User: Which surface does this nanobody cover on its target, a Pseudomonas DUF7683 domain-containing protein?

Target: MKHKIMGVVDGDDFATYETTLGIDGEALAKIMNWSQKEDHLYDYELSAAQIEALEKACSIELPRNLLLFLTSSN

Starting nanobody: QLQLVESGGGLVQAGGSLRLSCTASGSFNYHGWFRQGPGKEREFVAVIGRLFGTTYYVDSVKGRFTISRDNAKNTLYLQMNSLKSEDTAVYYCAAGEGPGSEYFEYWGKGTRVTVSS

Co-folded model of the target and the binder:
């Protein structure tokens, strides 16, 4: 399972930023407050708190000038 | 008003291919396929998201099945290759907009796929 952060300029309908997260699935589920196995099937707009938690967990810097979404695939 | 109509089911020999179609009367955030085999509970098969086109498959079909969508036609496809007898099931098209606790709110009537050896 791959987890990606997609960044969208507000008002656009396509991503201009994409990065793959190197994160454990259980750690990601805690950050996202997922309670069911199927929760990964949705795309999620990230809150500021979730962005900070992901930056810390993955040791990365995420752009704050974009709307950021988490998407998962396999 | 929201309608999902599946087609493309049938009888096929193991190793063969089928393509299922699902025509929707509207646009949804999530579109997917589920199936129910004889004596089994309905199980997830595949989903595609509207925003980024990301796909997710159940492990048993990954590499053999491909979900795709034609947004202009509001039509979802499931290309099924290298079919096995365990793929025999009624296949359901499903769609949803909802939050995480309700993944799919709308369901088609299903199309039967039978894989013979």
């Amino acid at each position: 399972m791959k987890h990606k952060i997609m960044g969208v300029v507000d008002g656009d309908d396509f991503a201009t930023y994409e990065t793959t997260l190197g994160i454990d699935g259980e750690a990601l589920a805690k950050i996202m407050n997922w309670s069911q196995k199927e929760d990964h099937l949705y795309d999620y707009e990230l809150s500021a708190a979730q962005i900070e938690a992901l930056e810390k967990a993955c040791s990365i810097e995420l752009p704050r000038n974009l709307l950021l979404f988490l998407t998962s695939s396999n | 008003q929201l309608q999902l109509v599946e087609s493309g089911g049938g009888l096929v020999q193991a190793g063969g291919s089928l393509r299922l179609s699902c025509t929707a009367s509207g646009s949804f955030n999530y579109h997917g396929w589920f199936r129910q085999g004889p004596g089994k509970e309905r199980e997830f098969v595949a989903v595609i998201g509207r925003l980024f086109g990301t796909t997710y498959y159940v492990d048993s079909v990954k590499g053999r099945f491909t979900i795709s969508r034609d947004n202009a036609k509001n039509t979802l496809y499931l290309q099924m290759n290298s079919l096995k007898s365990e793929d025999t099931a009624v296949y359901y098209c499903a769609a949803g907009e909802g939050p995480g606790s309700e993944y799919f709110e709308y369901w088609g009537k299903g199309t039967r796929v039978t894989v013979s050896s």

Reply: It covers a strand surface bearing target Met6, Val8, Phe69 and Thr71, the stretch from Glu38 to Asp43, and the chain end at Asn74. All structures and binding changes here come from a computer model's assessment of predicted interfaces, not from measurement. Numbering is sequential along each chain, with no antibody scheme, and substitutions are always in the binder.

User: The first trial is p.Gly100Asp + p.Tyr103Asp. Gly100 has no steady contact, while Tyr103 hydrogen-bonds to target Gln36, Glu38, Asp39 and Tyr42. Does this weaken binding?

Reply: No, predicted binding looks unaffected, and the starting design remains the reference, the best so far, on which each trial builds. Asp100 grazes target Tyr42 and Asp103 has no lasting partner, so the old tyrosine's network seems dispensable.

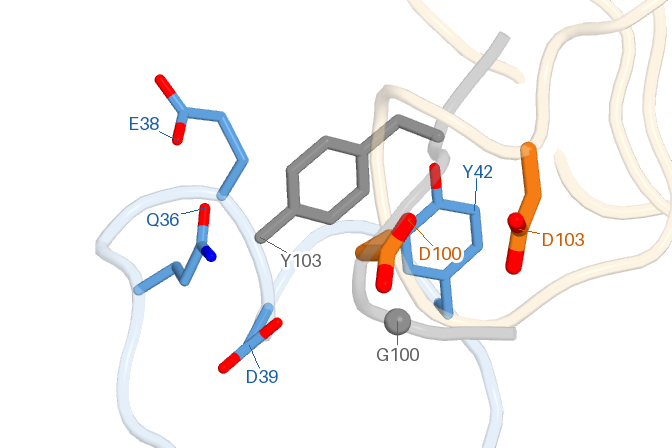
Binder p.Gly100Asp + p.Tyr103Asp, with old side chains gray, new ones orange, and target Gln36, Glu38, Asp39 and Tyr42 blue. Here and below, any dashes link polar atoms that lie close in one sampled model; only those that persist from model to model count as bonds in the text.

User: Binder Pro99 and Phe104 only brush target Tyr42. Is binding preserved, improved or reduced following p.Pro99Ser + p.Phe104Tyr?

Reply: Reduced, in the prediction. The variant cannot be placed reliably on the target, so contacts offer no explanation. Losing proline's rigidity might loosen the loop.

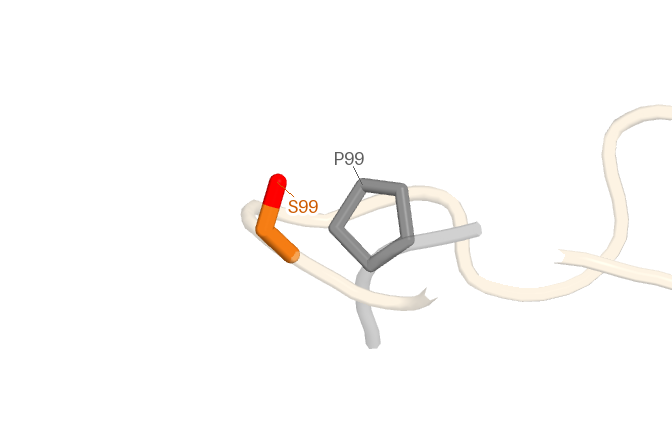
Binder p.Pro99Ser, with no target residue near enough to draw.

User: Binder Glu102 hydrogen-bonds through its backbone to target Tyr42, and Tyr103 has its original network. True or false: with p.Glu102Pro + p.Tyr103Thr, the binder no longer binds as well as the reference.

Reply: False; it is predicted to bind about as well, and the reference stands. Pro102 keeps the backbone bond and rests against target Tyr42, which Thr103 scarcely reaches. Binder Leu51 also meets target Phe69. Again, position 103 appears not to need a ring.

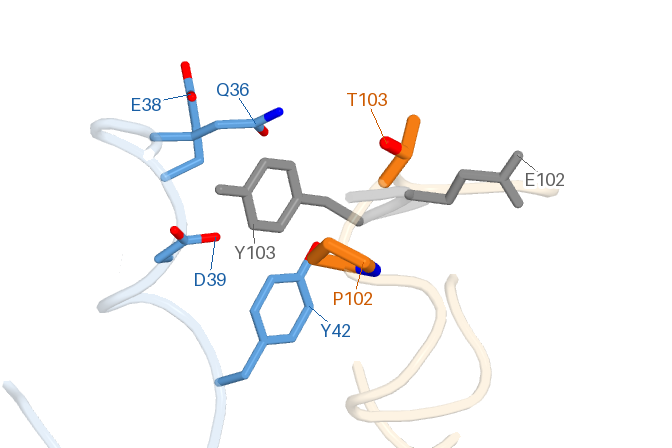
Binder p.Glu102Pro + p.Tyr103Thr beside target Gln36, Glu38, Asp39 and Tyr42.

User: Tell me whether p.Gly100Tyr + p.Tyr103Glu affects binding. It replaces the same contact-free glycine and hydrogen-bonded tyrosine.

Reply: It seems to: predicted binding improves, and this becomes the reference. Tyr100 lies against target Glu38, Asp39 and Tyr42 and hydrogen-bonds to Asp39, while Glu103 bonds to Tyr42. Binder Leu51 reaches target Phe69, and target Leu41 gains binder Pro99 as a neighbour but loses binder Phe44. The relocated ring and hydroxyl may suit this acidic edge, though neither substitution is tested alone.

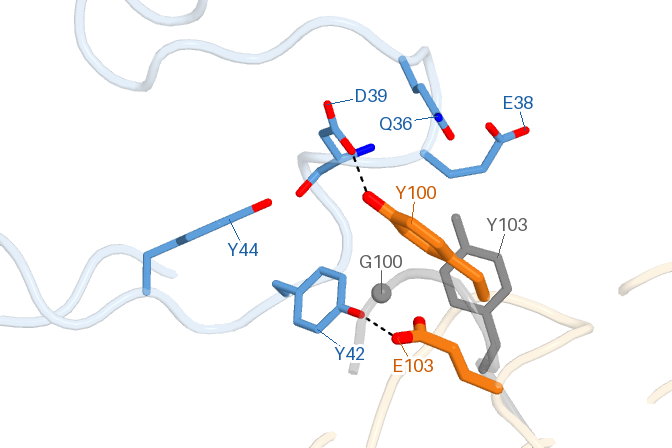
Binder p.Gly100Tyr + p.Tyr103Glu near target Glu38, Asp39 and Tyr42, with the old binder laid onto the new pose.

User: Binder Thr55 skims the target's chain end, and Tyr56 sits among target Met1, His40, Leu41, Ser73 and Asn74, hydrogen-bonding to His40. Does p.Thr55His + p.Tyr56Trp weaken binding?

Reply: Yes, it is predicted to. His55 makes backbone hydrogen bonds to target Ser73 and Asn74, but Trp56 loses the Met1 contact and the His40 bond. Tyrosine's smaller, hydroxyl-bearing ring may fit this corner better.

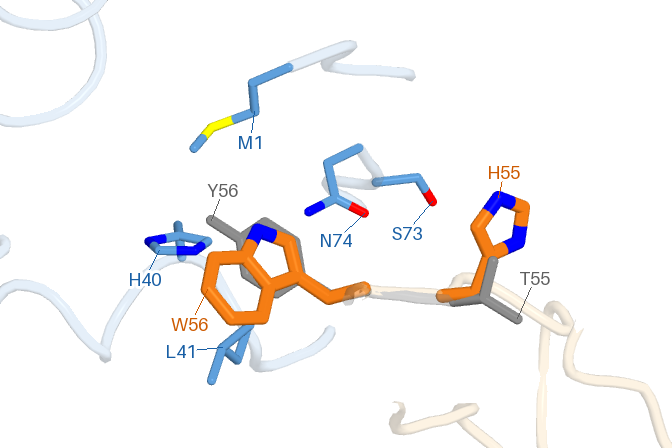
Binder p.Thr55His + p.Tyr56Trp among target Met1, His40, Leu41, Ser73 and Asn74.

User: Binder Gly49 has no stable contact, and Leu51 leans on target Phe69. Is binding preserved, improved or reduced following p.Gly49Ser + p.Leu51Arg?

Reply: Improved, as modelled, so both enter the reference. Ser49 hydrogen-bonds to target Asp43. Arg51 keeps the Phe69 contact and bonds to the backbone of target Asp12. The pair probably helps by giving target oxygens new hydrogen-bond donors without sacrificing packing, although binder Thr54 loses its bond to target Thr71.

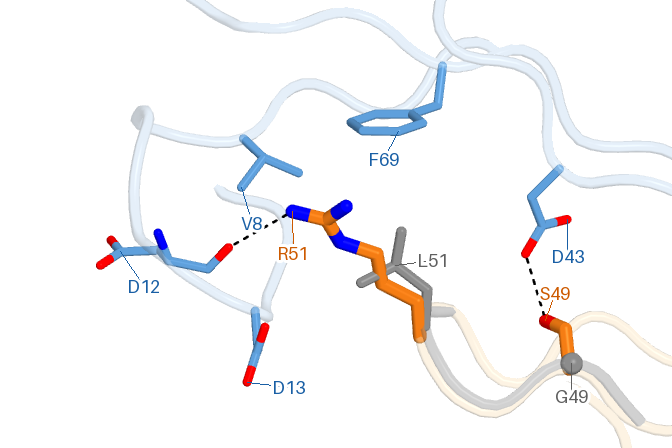
Binder p.Gly49Ser + p.Leu51Arg with target Val8, Asp12, Asp13, Asp43 and Phe69.

User: Binder Phe52 nestles among target Met6, Val8, Ala15, Asp43, Phe69 and Thr71, and Glu103 bonds to target Tyr42. True or false: p.Phe52Met + p.Glu103Gln falls short of the reference.

Reply: True, it is expected to bind less well. Gln103 keeps its bond, but Met52 misses target Ala15. Binder Arg51 and Tyr56 also lose some packing, while Tyr100 gains contacts. A flat ring plausibly fills this largely hydrophobic patch better than a flexible chain.

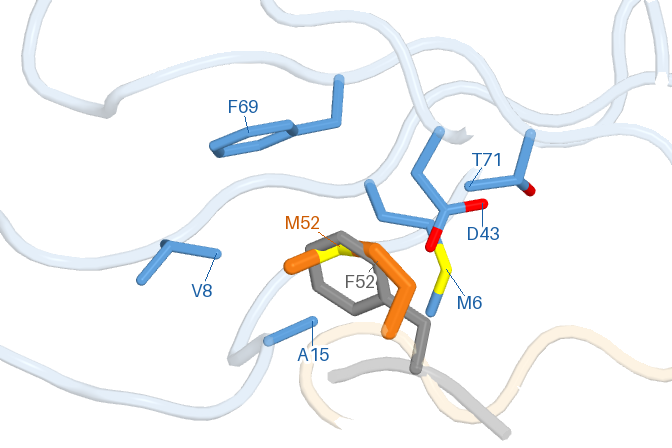
Binder p.Phe52Met among target Met6, Val8, Ala15, Asp43, Phe69 and Thr71.

User: Binder Pro99 rests on target Leu41 and Tyr42, and Tyr100 on target Glu38, Asp39 and Tyr42. Tell me whether p.Pro99Phe + p.Tyr100Asn affects binding.

Reply: It seems to: computed binding weakens. Phe99 lies against target Asp43 and Phe69 instead, and Asn100 only skims target Asp43, Tyr44 and Glu45. Binder Arg51 leaves Phe69, and Glu103 loses its hydrogen bond. The loop appears to settle in a less favorable place.

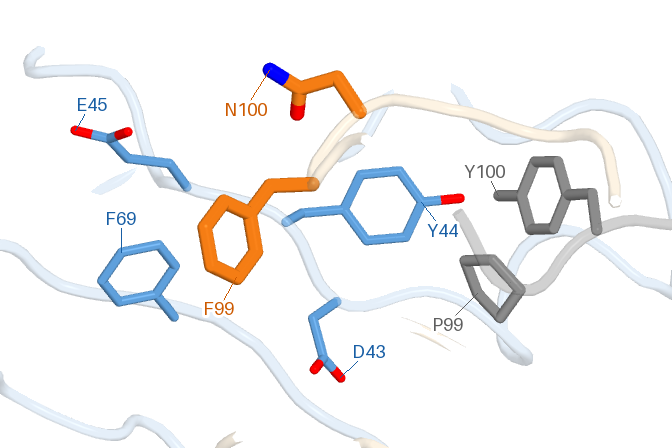
Binder p.Pro99Phe + p.Tyr100Asn near target Asp43, Tyr44, Glu45 and Phe69, with the old binder laid onto the new pose.

User: Binder Tyr30 touches target Tyr42 and hydrogen-bonds to the Asp43 backbone, while Val47 grazes target Leu41. Does p.Tyr30Leu + p.Val47Ile weaken binding?

Reply: Yes, and the predicted loss is large. Ile47 now presses on target Leu41 and Leu30 still meets Tyr42, but leucine has no hydroxyl to offer Asp43. That missing bond may matter, as may the packing lost by binder Pro99 and Tyr100.

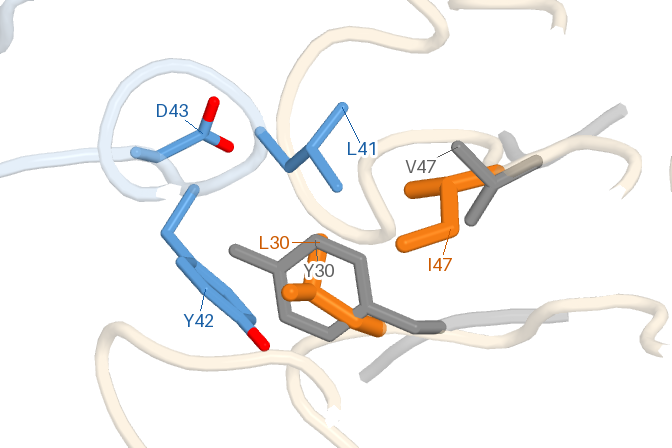
Binder p.Tyr30Leu + p.Val47Ile beside target Leu41, Tyr42 and Asp43.

User: Binder Ser49 and Thr54 both hydrogen-bond to target Asp43, and Thr54 lies along target Thr71, Ser72 and Ser73. Is binding preserved, improved or reduced following p.Ser49Tyr + p.Thr54Tyr?

Reply: Greatly reduced, by prediction. No dependable pose emerges, so there are no new contacts to read. Two bulky rings may simply not fit where small hydroxyl side chains sit close to the target.

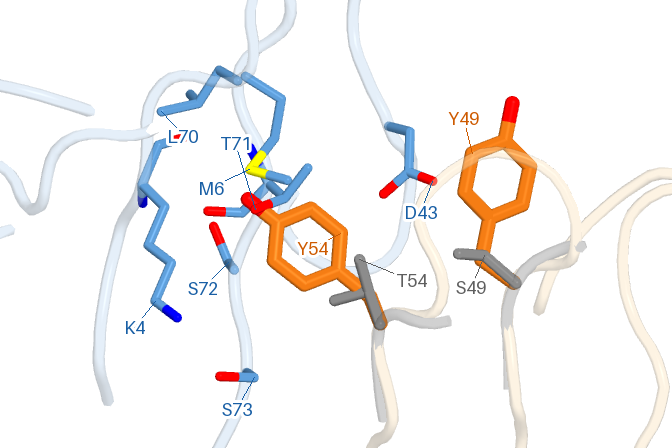
Binder p.Ser49Tyr + p.Thr54Tyr, laid onto the earlier design's pose, near target Asp43, Thr71, Ser72 and Ser73.

User: Binder Thr54 has those same contacts, and Tyr100 still engages target Glu38, Asp39 and Tyr42. True or false: with p.Thr54Ser + p.Tyr100Ser, the binder no longer matches the reference.

Reply: False; it is predicted to bind far better and becomes the reference. Ser54 touches and hydrogen-bonds to target Thr71, while Ser100 merely brushes Tyr42. Elsewhere, binder Arg50 forms a salt bridge with target Asp13, and binder Arg51 leaves target Phe69 to engage Asp13 too. The smaller side chains may let the arginines settle against this acidic loop, outweighing the tyrosine's lost contacts, but their separate shares are unknown.

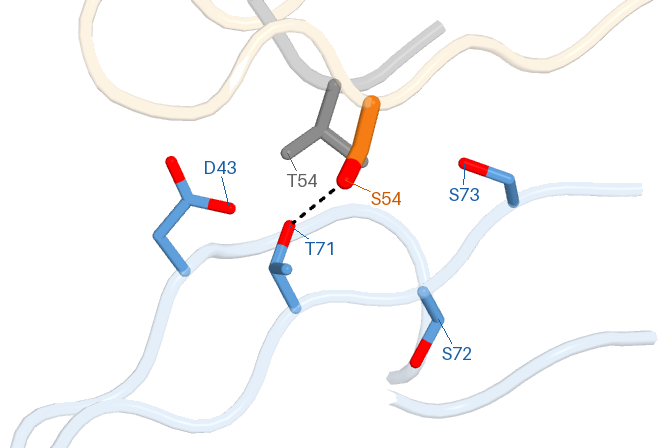
Binder p.Thr54Ser with target Asp43, Thr71, Ser72 and Ser73.

User: Neither Gly96 nor Glu102 of the binder now holds a steady contact. Tell me whether p.Gly96Arg + p.Glu102Pro affects binding.

Reply: It seems to: modelled binding weakens sharply. Arg96 meets target Tyr42 and Pro102 finds no partner, while binder Arg50 loses its salt bridge and Arg51 part of its hold on target Asp13. Since Pro102 is tolerated in an earlier pairing, bulk at 96 is the likelier cause, though the backgrounds differ.

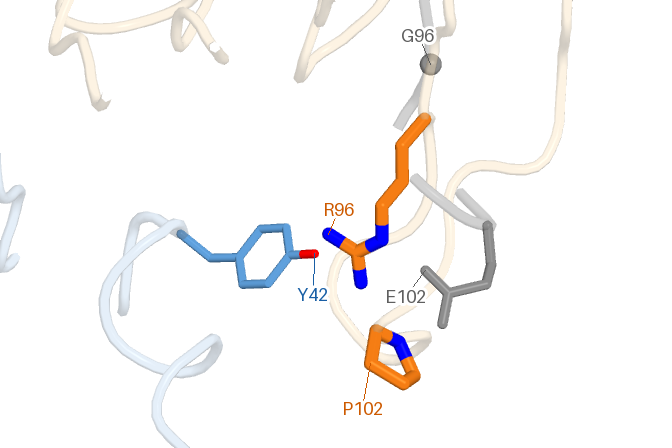
Binder p.Gly96Arg + p.Glu102Pro beside target Tyr42.

User: Binder Tyr30 bonds to the backbone of target Asp43, and Pro99 sits on target Leu41 and Tyr42. Does p.Tyr30Lys + p.Pro99Trp weaken binding?

Reply: Yes, severely, in the prediction. Lys30 touches target Tyr42 without the Asp43 bond, Trp99 lies on target Phe69 instead, and binder Arg51 loosens its grip on target Asp13. This fits a need for the hydroxyl at 30, the compact ring at 99, or both.

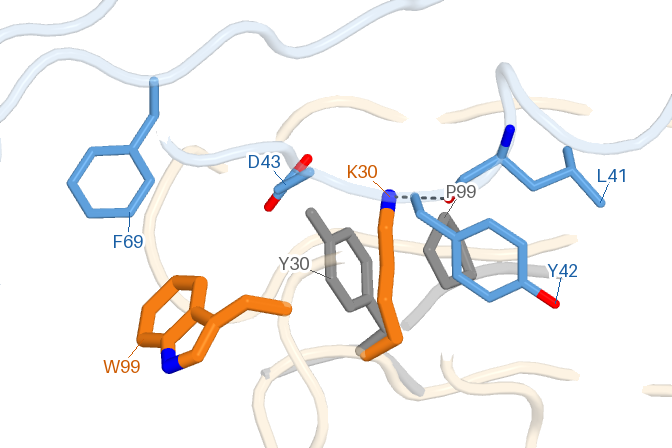
Binder p.Tyr30Lys + p.Pro99Trp near target Leu41, Tyr42, Asp43 and Phe69, with the old binder laid onto the new pose.

User: Binder Pro99 has that same seat, and Ser100 just reaches target Tyr42. Is binding preserved, improved or reduced following p.Pro99Phe + p.Ser100Ile?

Reply: Reduced, as computed. Both new residues keep their predecessors' partners, and binder Tyr30 even gains contact with target Tyr42, so contacts do not explain it. Proline may contribute by shaping the loop.

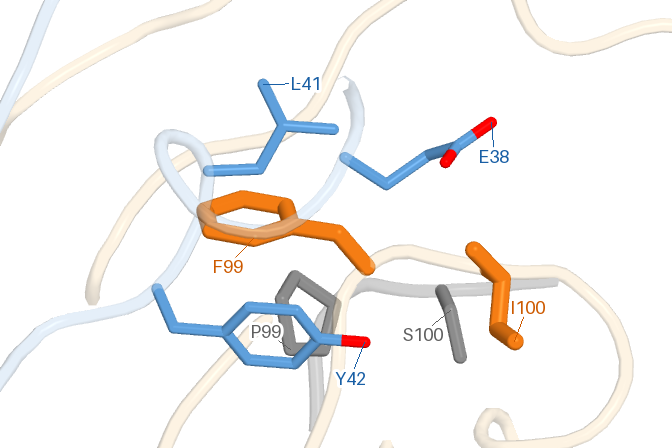
Binder p.Pro99Phe + p.Ser100Ile with target Glu38, Leu41 and Tyr42.

User: Binder Ser49 bonds to target Asp43, while Arg51 bonds to the backbones of target Asp12 and Asp13 and forms a salt bridge with Asp13. True or false: p.Ser49Pro + p.Arg51Asn falls short of the reference.

Reply: True, it is predicted to bind far less well. Its placement is too uncertain to assign contacts. Proline lacks serine's hydroxyl, and asparagine lacks arginine's reach and charge, so both acidic sites probably lose a partner.

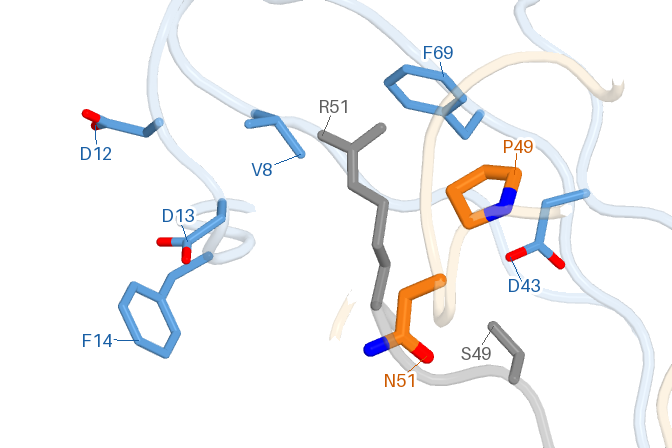
Binder p.Ser49Pro + p.Arg51Asn near target Asp12, Asp13, Asp43 and Phe69.

User: Binder Arg50 pairs with target Asp13, and Pro99 lies against target Leu41 and Tyr42. Tell me whether p.Arg50Tyr + p.Pro99Leu affects binding.

Reply: It seems to: predicted binding weakens greatly. Tyr50 has no lasting contact, Leu99 only grazes target Asp43, and binder Arg51 loses its salt bridge as well. Losing charge pairing together with proline's packing is a likely explanation.

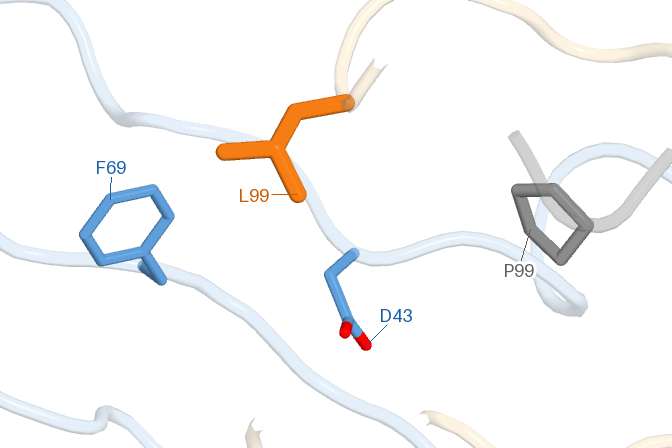
Binder p.Pro99Leu near target Asp43 and Phe69, with the old binder laid onto the new pose.

User: Which design is best overall, and what does this target want?

Reply: The best carries p.Gly49Ser + p.Leu51Arg + p.Thr54Ser + p.Gly100Ser + p.Tyr103Glu. It is predicted to bind far better than the start, with a confidently modelled interface.

Final nanobody: QLQLVESGGGLVQAGGSLRLSCTASGSFNYHGWFRQGPGKEREFVAVISRRFGSTYYVDSVKGRFTISRDNAKNTLYLQMNSLKSEDTAVYYCAAGEGPSSEEFEYWGKGTRVTVSS

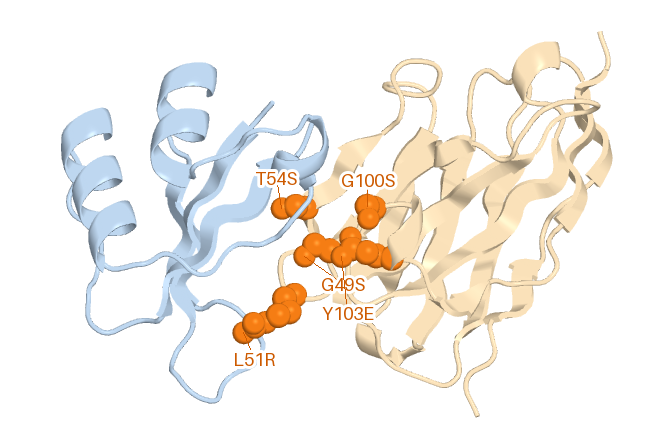
The whole final complex, with the target pale blue, the binder pale orange and side chains that differ from the start as orange spheres.

The predictions favor arginines at binder positions 50 and 51, facing the target's Asp12 and Asp13 loop, and phenylalanine at 52 on the hydrophobic patch around target Met6, Val8 and Phe69. They favor small hydroxyl side chains at 49 and 54, for target Asp43 and Thr71 respectively. Binder Tyr30 suits the target's Asp43 backbone, Tyr56 its His40 and Leu41 corner, and Pro99 its Leu41 and Tyr42. The binder backbone at 55 and 57 holds the target's chain end, while positions 100 and 103 accept more variety.

They disfavor replacing binder Pro99 or Tyr30, removing the arginines' charge, and adding bulk at 49, 54, 56 or 96. Because the substitutions come in pairs, each preference is an inference, but together they favor polar groups placed to reach the target's aspartates over larger side chains that merely add contact.